Scientist: A phenylalanine on the first helix of our target, an HTH deoR-type domain-containing protein from Pseudomonadota, sits amid a patch of leucines and a tyrosine. Facing it is a 91-residue minibinder with four helices.

The target sequence is MDTQRLFQIYLLLLPGEQVTAVQLAQATGASERTVYRDLQRLAQAGLQVHGAAGVGYRLREPAALPPLLLSADEMRALVAGAYAAQDSGDAAIAQASGSLLDKVRAIVPPRSRAKYGLRT

The starting binder is SLVKSVKKIMKNPEVKKAQKGAEKMIREHRRRRRRRRRRREEEEQLELLIVLLAMANAAGRVAIRRGDRELARYVERMEDILARRIARRLA

How do they meet?

Colleague: All structures and binding effects here are computed predictions, not measurements. The binder's Met10, Leu52, Met55, Ala56, Ala59 and Met78 surround that target residue, Phe7. Binder helix 1 lies against the target's Leu11 and Leu12, helix 2 hydrogen-bonds to its Thr3 and Gln4, and helix 4 runs from its Pro15 past Tyr10 to Glu61.

Scientist: What does Leu2Tyr do, at the start of binder helix 1?

Colleague: Predicted affinity increases, making this the best design so far. Leucine rests against the target's Leu12 and Pro15. Tyrosine keeps Pro15, shifts to Leu11 and hydrogen-bonds to that residue's backbone. A ring with a polar tip probably suits this mix of nonpolar surface and exposed backbone.

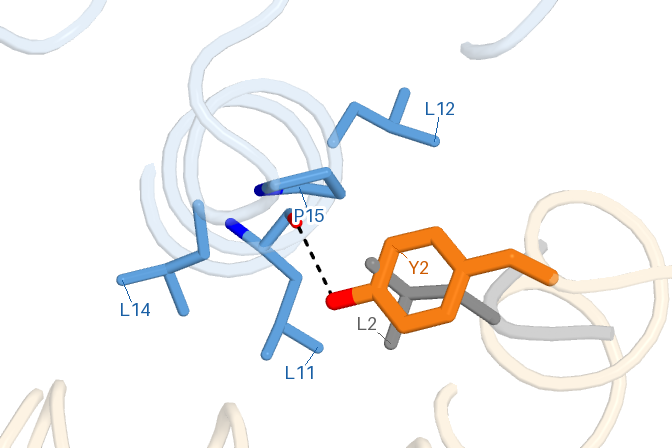
Leu2Tyr near the target's Leu11, Leu12 and Pro15, with the old side chain gray, the new one orange and target residues blue. Here and below, any dashes link polar atoms that lie close in one sampled model; only those that persist from model to model count as bonds in the text.

Scientist: And Arg77Met with Met78Tyr, in binder helix 4?

Colleague: The ranking hardly moves, so neither is kept. Position 77 loses its hydrogen bond to the target's Leu14 backbone. Tyr78 retains methionine's contacts with the target's Phe7, Tyr10, Leu11 and Leu14 and adds a bond to the Phe7 backbone. Loss and gain may cancel, or both may be minor.

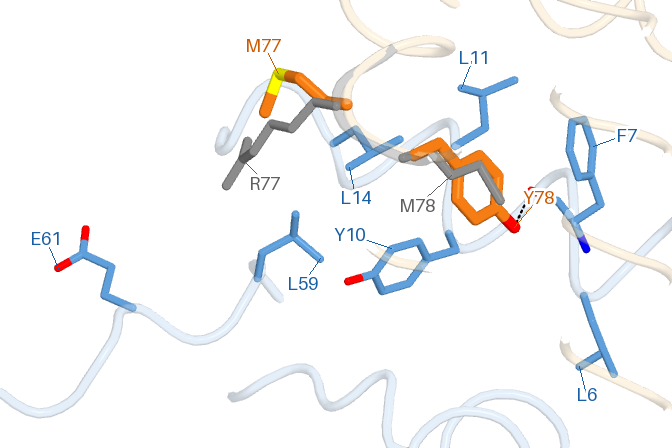
Arg77Met and Met78Tyr with the target's Phe7, Tyr10, Leu11 and Leu14.

Scientist: What about Gln45Arg and Met55Leu in helix 3, plus Leu82Phe in helix 4?

Colleague: That variant is strongly disfavored by the calculation and is dropped. Arg45 meets the target's Gln44 and Ala45 as glutamine does. Leu55 keeps the target's Phe7 but loses Gln4, while Phe82 adds Phe7 and Tyr10 to its Leu47 contact. These shifts do not explain so large a fall.

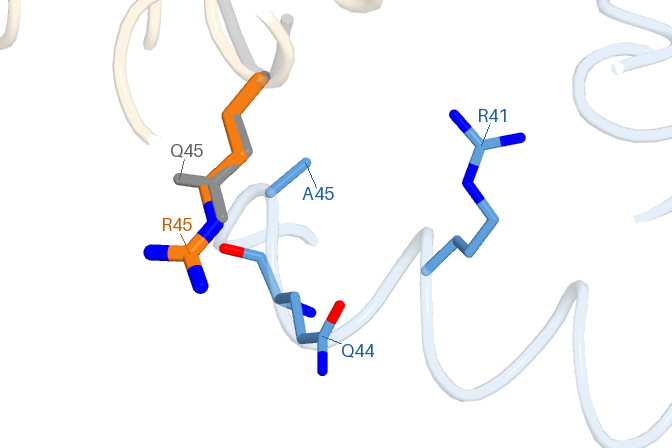
Gln45Arg beside the target's Arg41, Gln44 and Ala45.

Scientist: How do Val3Pro in helix 1, and Leu71Ala and Arg84Thr in helix 4, fare together?

Colleague: They rank far lower, and no reliable bound arrangement emerges. The original residues only graze the target, at Leu12, Leu11, and Glu61 and Pro66 respectively. Proline can disturb a helix and alanine may loosen the binder's own packing, but the cause is unresolved.

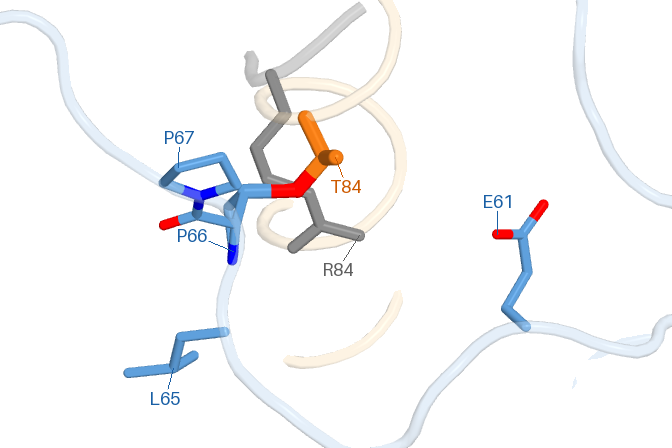
Arg84Thr near the target's Glu61 and Pro66.

Scientist: Suppose we pair Gln19His in helix 2 with Tyr74Glu in helix 4?

Colleague: The pair underperforms in silico and is set aside. Histidine preserves glutamine's hydrogen bonds to the target's Thr3 and Gln4. Glu74 still touches the target's Leu14 and Pro15, but replacing a ring with a charge on that nonpolar surface is a plausible cost.

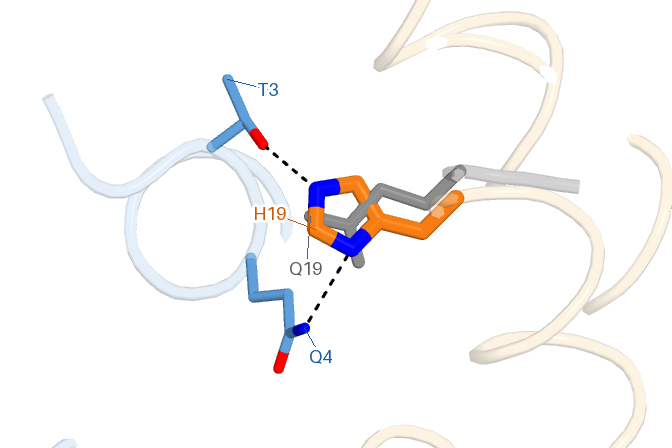
Gln19His with the target's Thr3 and Gln4.

Scientist: What happens with Arg66Glu in helix 3, and Met78Ala and Arg85Met in helix 4?

Colleague: The calculation favors them, and all three join the best design so far. Position 66 has no lasting target contact either way. Ala78 keeps the target's Tyr10 and Leu14 but releases Phe7 and Leu11, while binder Val15 now reaches Phe7. Met85 trades arginine's salt bridge to the target's Glu61 and bond to the Gly46 backbone for packing against Gly46 and Leu47. A nonpolar chain may suit that loop, though no substitution can be credited alone.

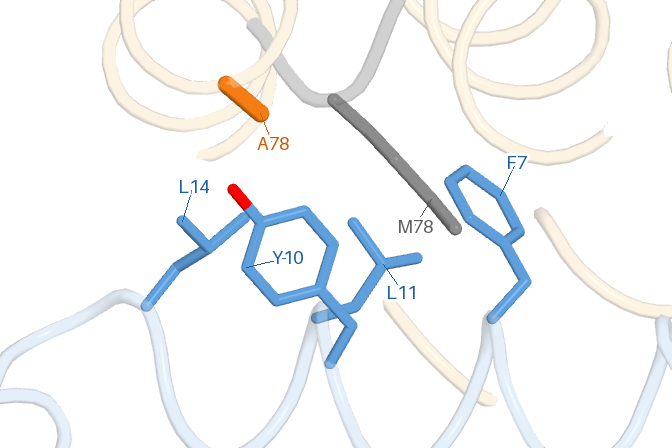
Met78Ala with the target's Phe7, Tyr10, Leu11 and Leu14.

Scientist: What does Gln19Ala do by itself?

Colleague: It ranks about level, so glutamine stays. Alanine still touches the target's Gln4 but cannot make the hydrogen bonds to Thr3 and Gln4. Those bonds seem to add little, perhaps because water serves these polar groups equally well.

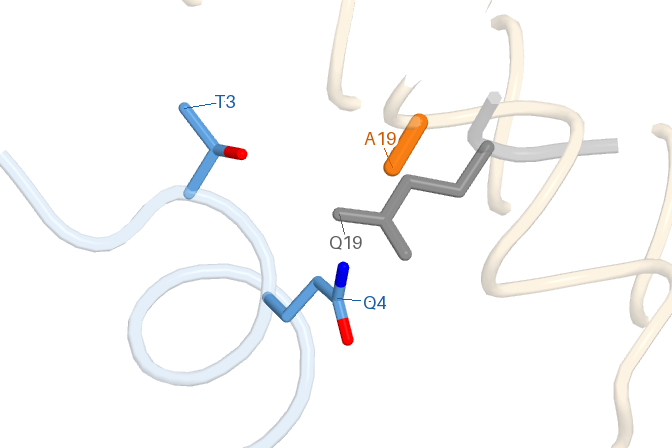
Gln19Ala beside the target's Thr3 and Gln4.

Scientist: And Leu52Trp and Met55Trp in helix 3, with Tyr74Val?

Colleague: Predicted affinity decreases sharply, so they are discarded. Leu52 touches just the target's Phe7, whereas tryptophan also reaches Leu6, Tyr10, Leu42 and Leu47 and hydrogen-bonds to Thr3. Trp55 adds Thr3 to methionine's Gln4 and Phe7, and Val74 stays on Leu14 and Pro15. Binder Val15 and Gln19 lose contacts, so the big rings may crowd the interface, though losing the ring at 74 could also matter.

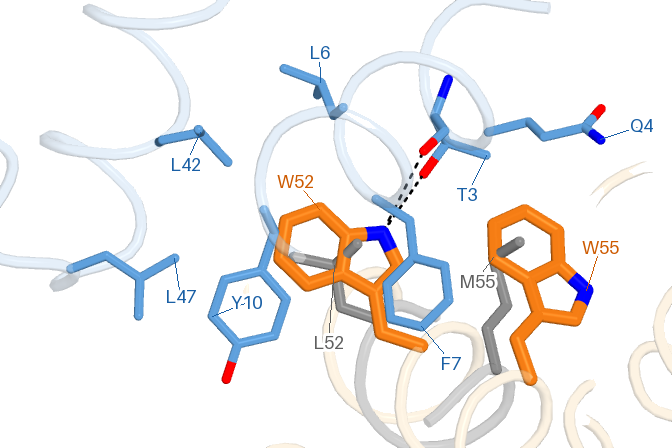
Leu52Trp and Met55Trp among the target's Thr3, Phe7, Tyr10 and Leu47.

Scientist: What about Arg36Ser and Arg39Thr, in the loop between binder helices 2 and 3?

Colleague: This variant outperforms in silico and becomes the best design so far. Neither position holds a target contact before or after. Elsewhere, binder Met10 gains a backbone hydrogen bond to the target's Gln4, and binder Met55 slips off that residue. Thinning a run of arginines might ease repulsion within the binder, but the contacts offer no clear explanation.

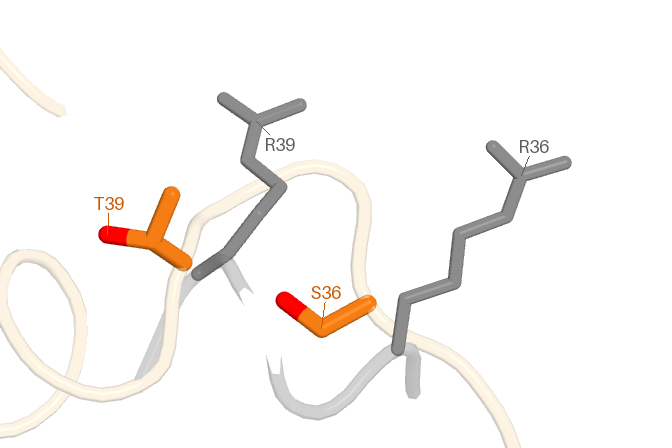
Arg36Ser and Arg39Thr, with the old binder laid onto the new pose and no target residue close enough to draw.

Scientist: How about Val62Ala in helix 3 with Leu82Phe?

Colleague: Predicted affinity is essentially unchanged, and neither is adopted. Position 62 stays clear of the target. Phe82 extends leucine's contact with the target's Tyr10 to Phe7 and Leu47, so the ring apparently fits here without a net benefit.

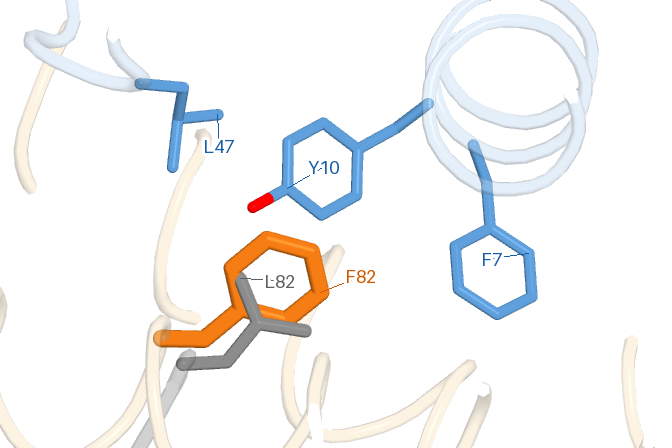
Leu82Phe with the target's Phe7, Tyr10 and Leu47.

Scientist: What comes of Tyr2Asp, with Leu82Glu and Arg88Lys in helix 4?

Colleague: They rank far lower and are left behind. Asp2 loses tyrosine's packing on the target's Leu11 and Pro15, along with the backbone bond. Glu82 puts a charge where leucine meets the target's Tyr10, and Lys88 gives up a faint touch on Pro66. Both acids are plausible causes, since each lands beside nonpolar surface.

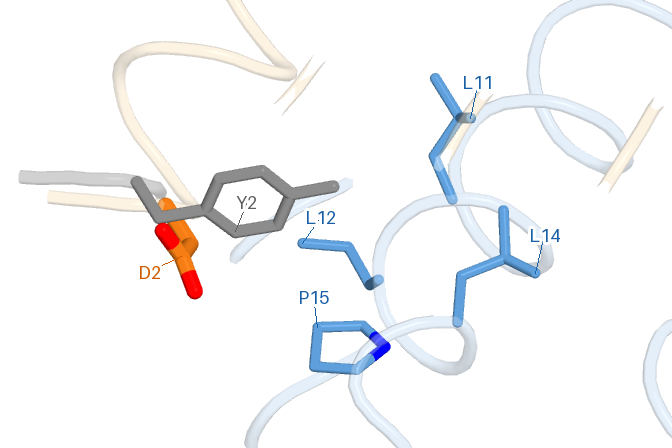
Tyr2Asp near the target's Leu11 and Pro15.

Scientist: And Arg73Met alone, in helix 4?

Colleague: The calculation is indifferent, so arginine remains. Neither side chain engages the target, and removing this particular charge brings no evident gain.

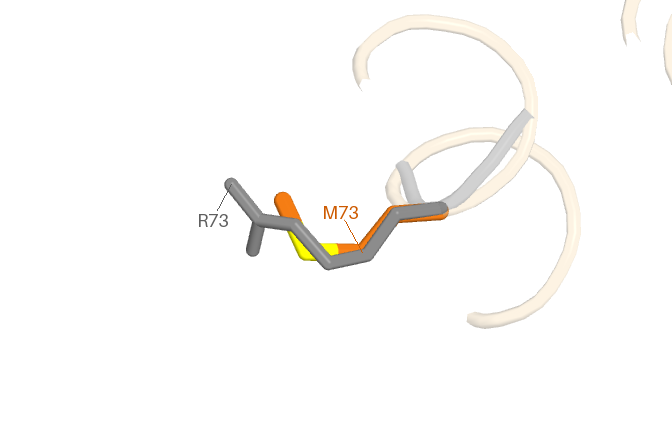
Arg73Met, with no target residue near enough to draw.

Scientist: What if Gln19Ala comes with Ala22Gly in helix 2 and Val51Arg in helix 3?

Colleague: They rank about the same, and none is retained. Ala19 loses the hydrogen bond to the target's Thr3 and only brushes Gln4, while position 22 is out of contact throughout. Arg51 lies against Thr3 as valine does, although binder Glu23 loses its bond there. This polar edge appears forgiving.

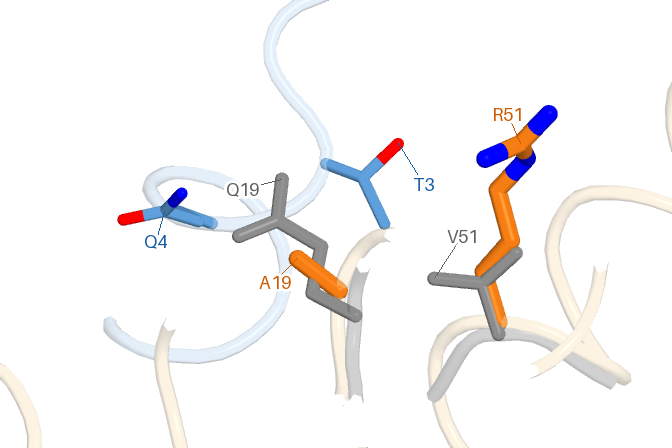
Gln19Ala and Val51Arg with the target's Thr3 and Gln4.

Scientist: How do Lys7Phe in binder helix 1 and Ala78Tyr perform?

Colleague: There is no clear change in silico, so both are passed over. Binder residue 7 skims the target's Gln8 and Ala27 in either form. Tyr78 adds the target's Leu59 and Pro62 to alanine's Tyr10 and Leu14, while binder Met10 and Gln45 lose hydrogen bonds. Position 78 seems to accept both small and large side chains.

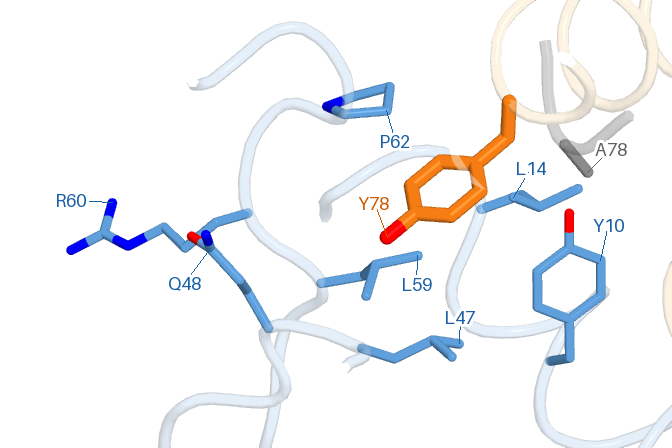
Ala78Tyr among the target's Tyr10, Leu14, Leu59 and Pro62.

Scientist: And Ile81Val with Leu82Lys, in helix 4?

Colleague: Predicted affinity decreases, so the best design so far stands. Val81 loses isoleucine's light contact with the target's Tyr10 and Leu47. Lys82 stays against Tyr10 and hydrogen-bonds to it, but binder Gln19 and Glu23 lose their bonds to the target's Thr3. The new bond may not repay the cost of partly burying a charge.

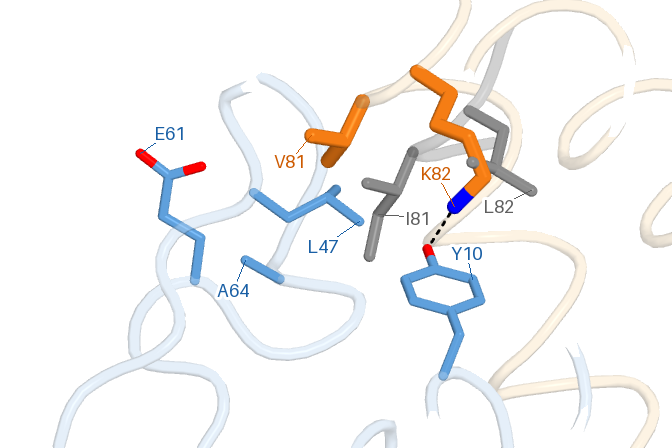
Ile81Val and Leu82Lys near the target's Tyr10 and Leu47.

Scientist: What does Arg77Ala do?

Colleague: It leaves the ranking about where it is and is not carried forward. Arginine forms a salt bridge with the target's Glu61, and alanine makes no steady contact. The bridge therefore seems dispensable, as exposed ones often are.

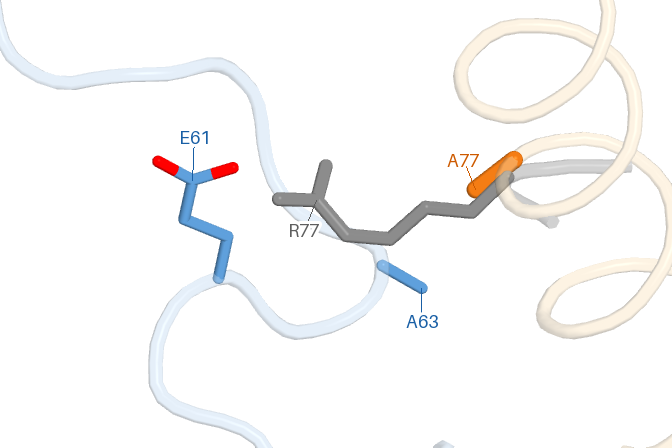
Arg77Ala beside the target's Glu61 and Ala63.

Scientist: What about Ile81Val with Leu82Phe?

Colleague: This variant ties in silico and is not kept. Val81 grazes the target's Tyr10 and Leu47 like isoleucine, and Phe82 again spreads from Tyr10 to Phe7 and Leu47. Since valine is tolerated here, lysine is the likelier cause of the drop with Ile81Val and Leu82Lys.

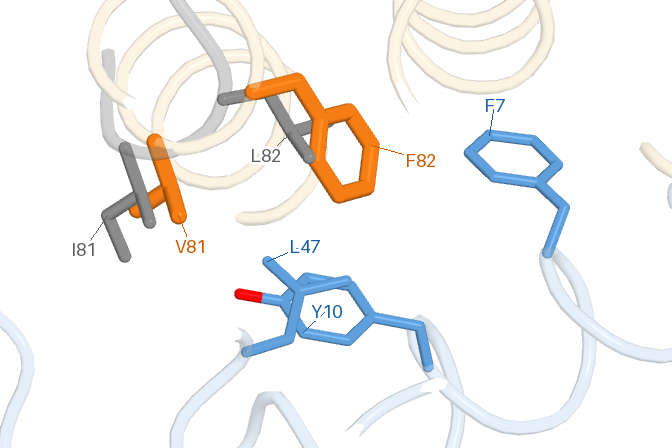
Ile81Val and Leu82Phe with the target's Phe7, Tyr10 and Leu47.

Scientist: And Gln19Ala with Val51Arg, leaving binder Ala22 alone?

Colleague: The calculation has no real preference, so nothing changes. Ala19 lets go of the target's Thr3 and Gln4, while Arg51 keeps valine's contact with Thr3. The result matches the version with Ala22Gly, suggesting that glycine neither helps nor hurts much.

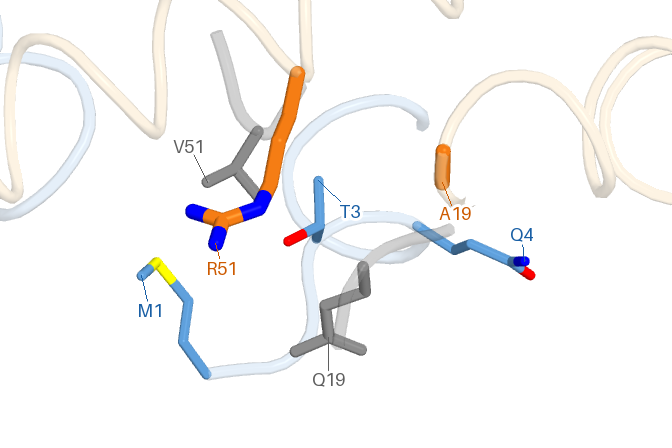
Gln19Ala and Val51Arg near the target's Met1, Thr3 and Gln4.

Scientist: How does Arg77Lys compare?

Colleague: Predicted affinity holds steady, and arginine stays. Lysine preserves the salt bridge to the target's Glu61. With alanine ranking similarly, charge seems to matter little here.

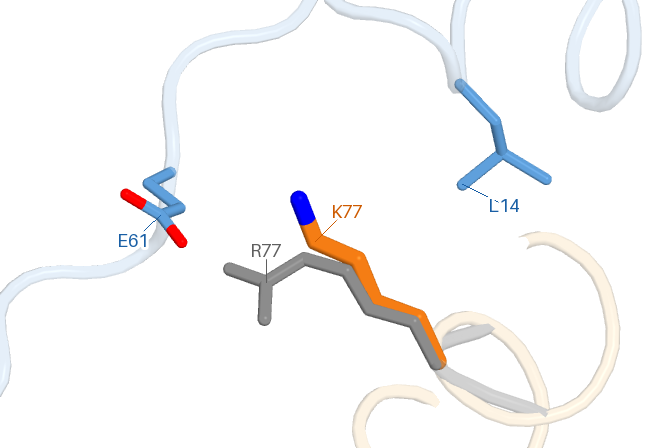
Arg77Lys with the target's Leu14 and Glu61.

Scientist: Which design comes out best overall?

Colleague: The one carrying Leu2Tyr, Arg36Ser, Arg39Thr, Arg66Glu, Met78Ala and Arg85Met. It ranks far higher than the start, with a confidently predicted interface.

Its sequence is SYVKSVKKIMKNPEVKKAQKGAEKMIREHRRRRRRSRRTREEEEQLELLIVLLAMANAAGRVAIREGDRELARYVERAEDILARMIARRLA

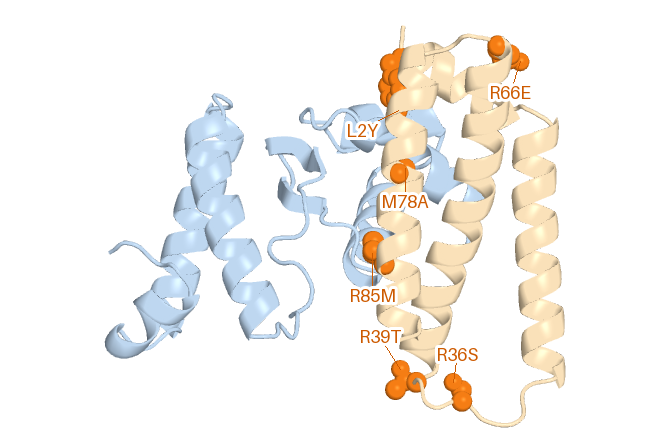
The final complex, with the target pale blue, the binder pale orange and side chains that differ from the start as orange spheres.

Scientist: So what does this target want from a binder?

Colleague: The predictions favor a nonpolar cradle for the target's Phe7, built from binder Met10, Val15, Leu52, Met55, Ala56 and Ala59. They favor tyrosine at binder position 2, covering the target's Leu11 and Pro15 and bonding to the backbone. Along helix 4, they favor keeping Tyr74 against the target's Leu14 and Pro15, and leucine or phenylalanine at 82 against Tyr10. Ala78 and Met85 are favored as part of a group, as is having fewer arginines away from the interface, while the polar contacts from binder positions 19 and 77 look optional.

The calculation disfavors variants with a charge at binder position 2, 74 or 82, paired tryptophans at 52 and 55, or proline at 3. Each comes with other substitutions, so these are inferred cautions. Overall, the predictions favor well-fitted nonpolar side chains over the target's hydrophobic patch, with charges kept off it.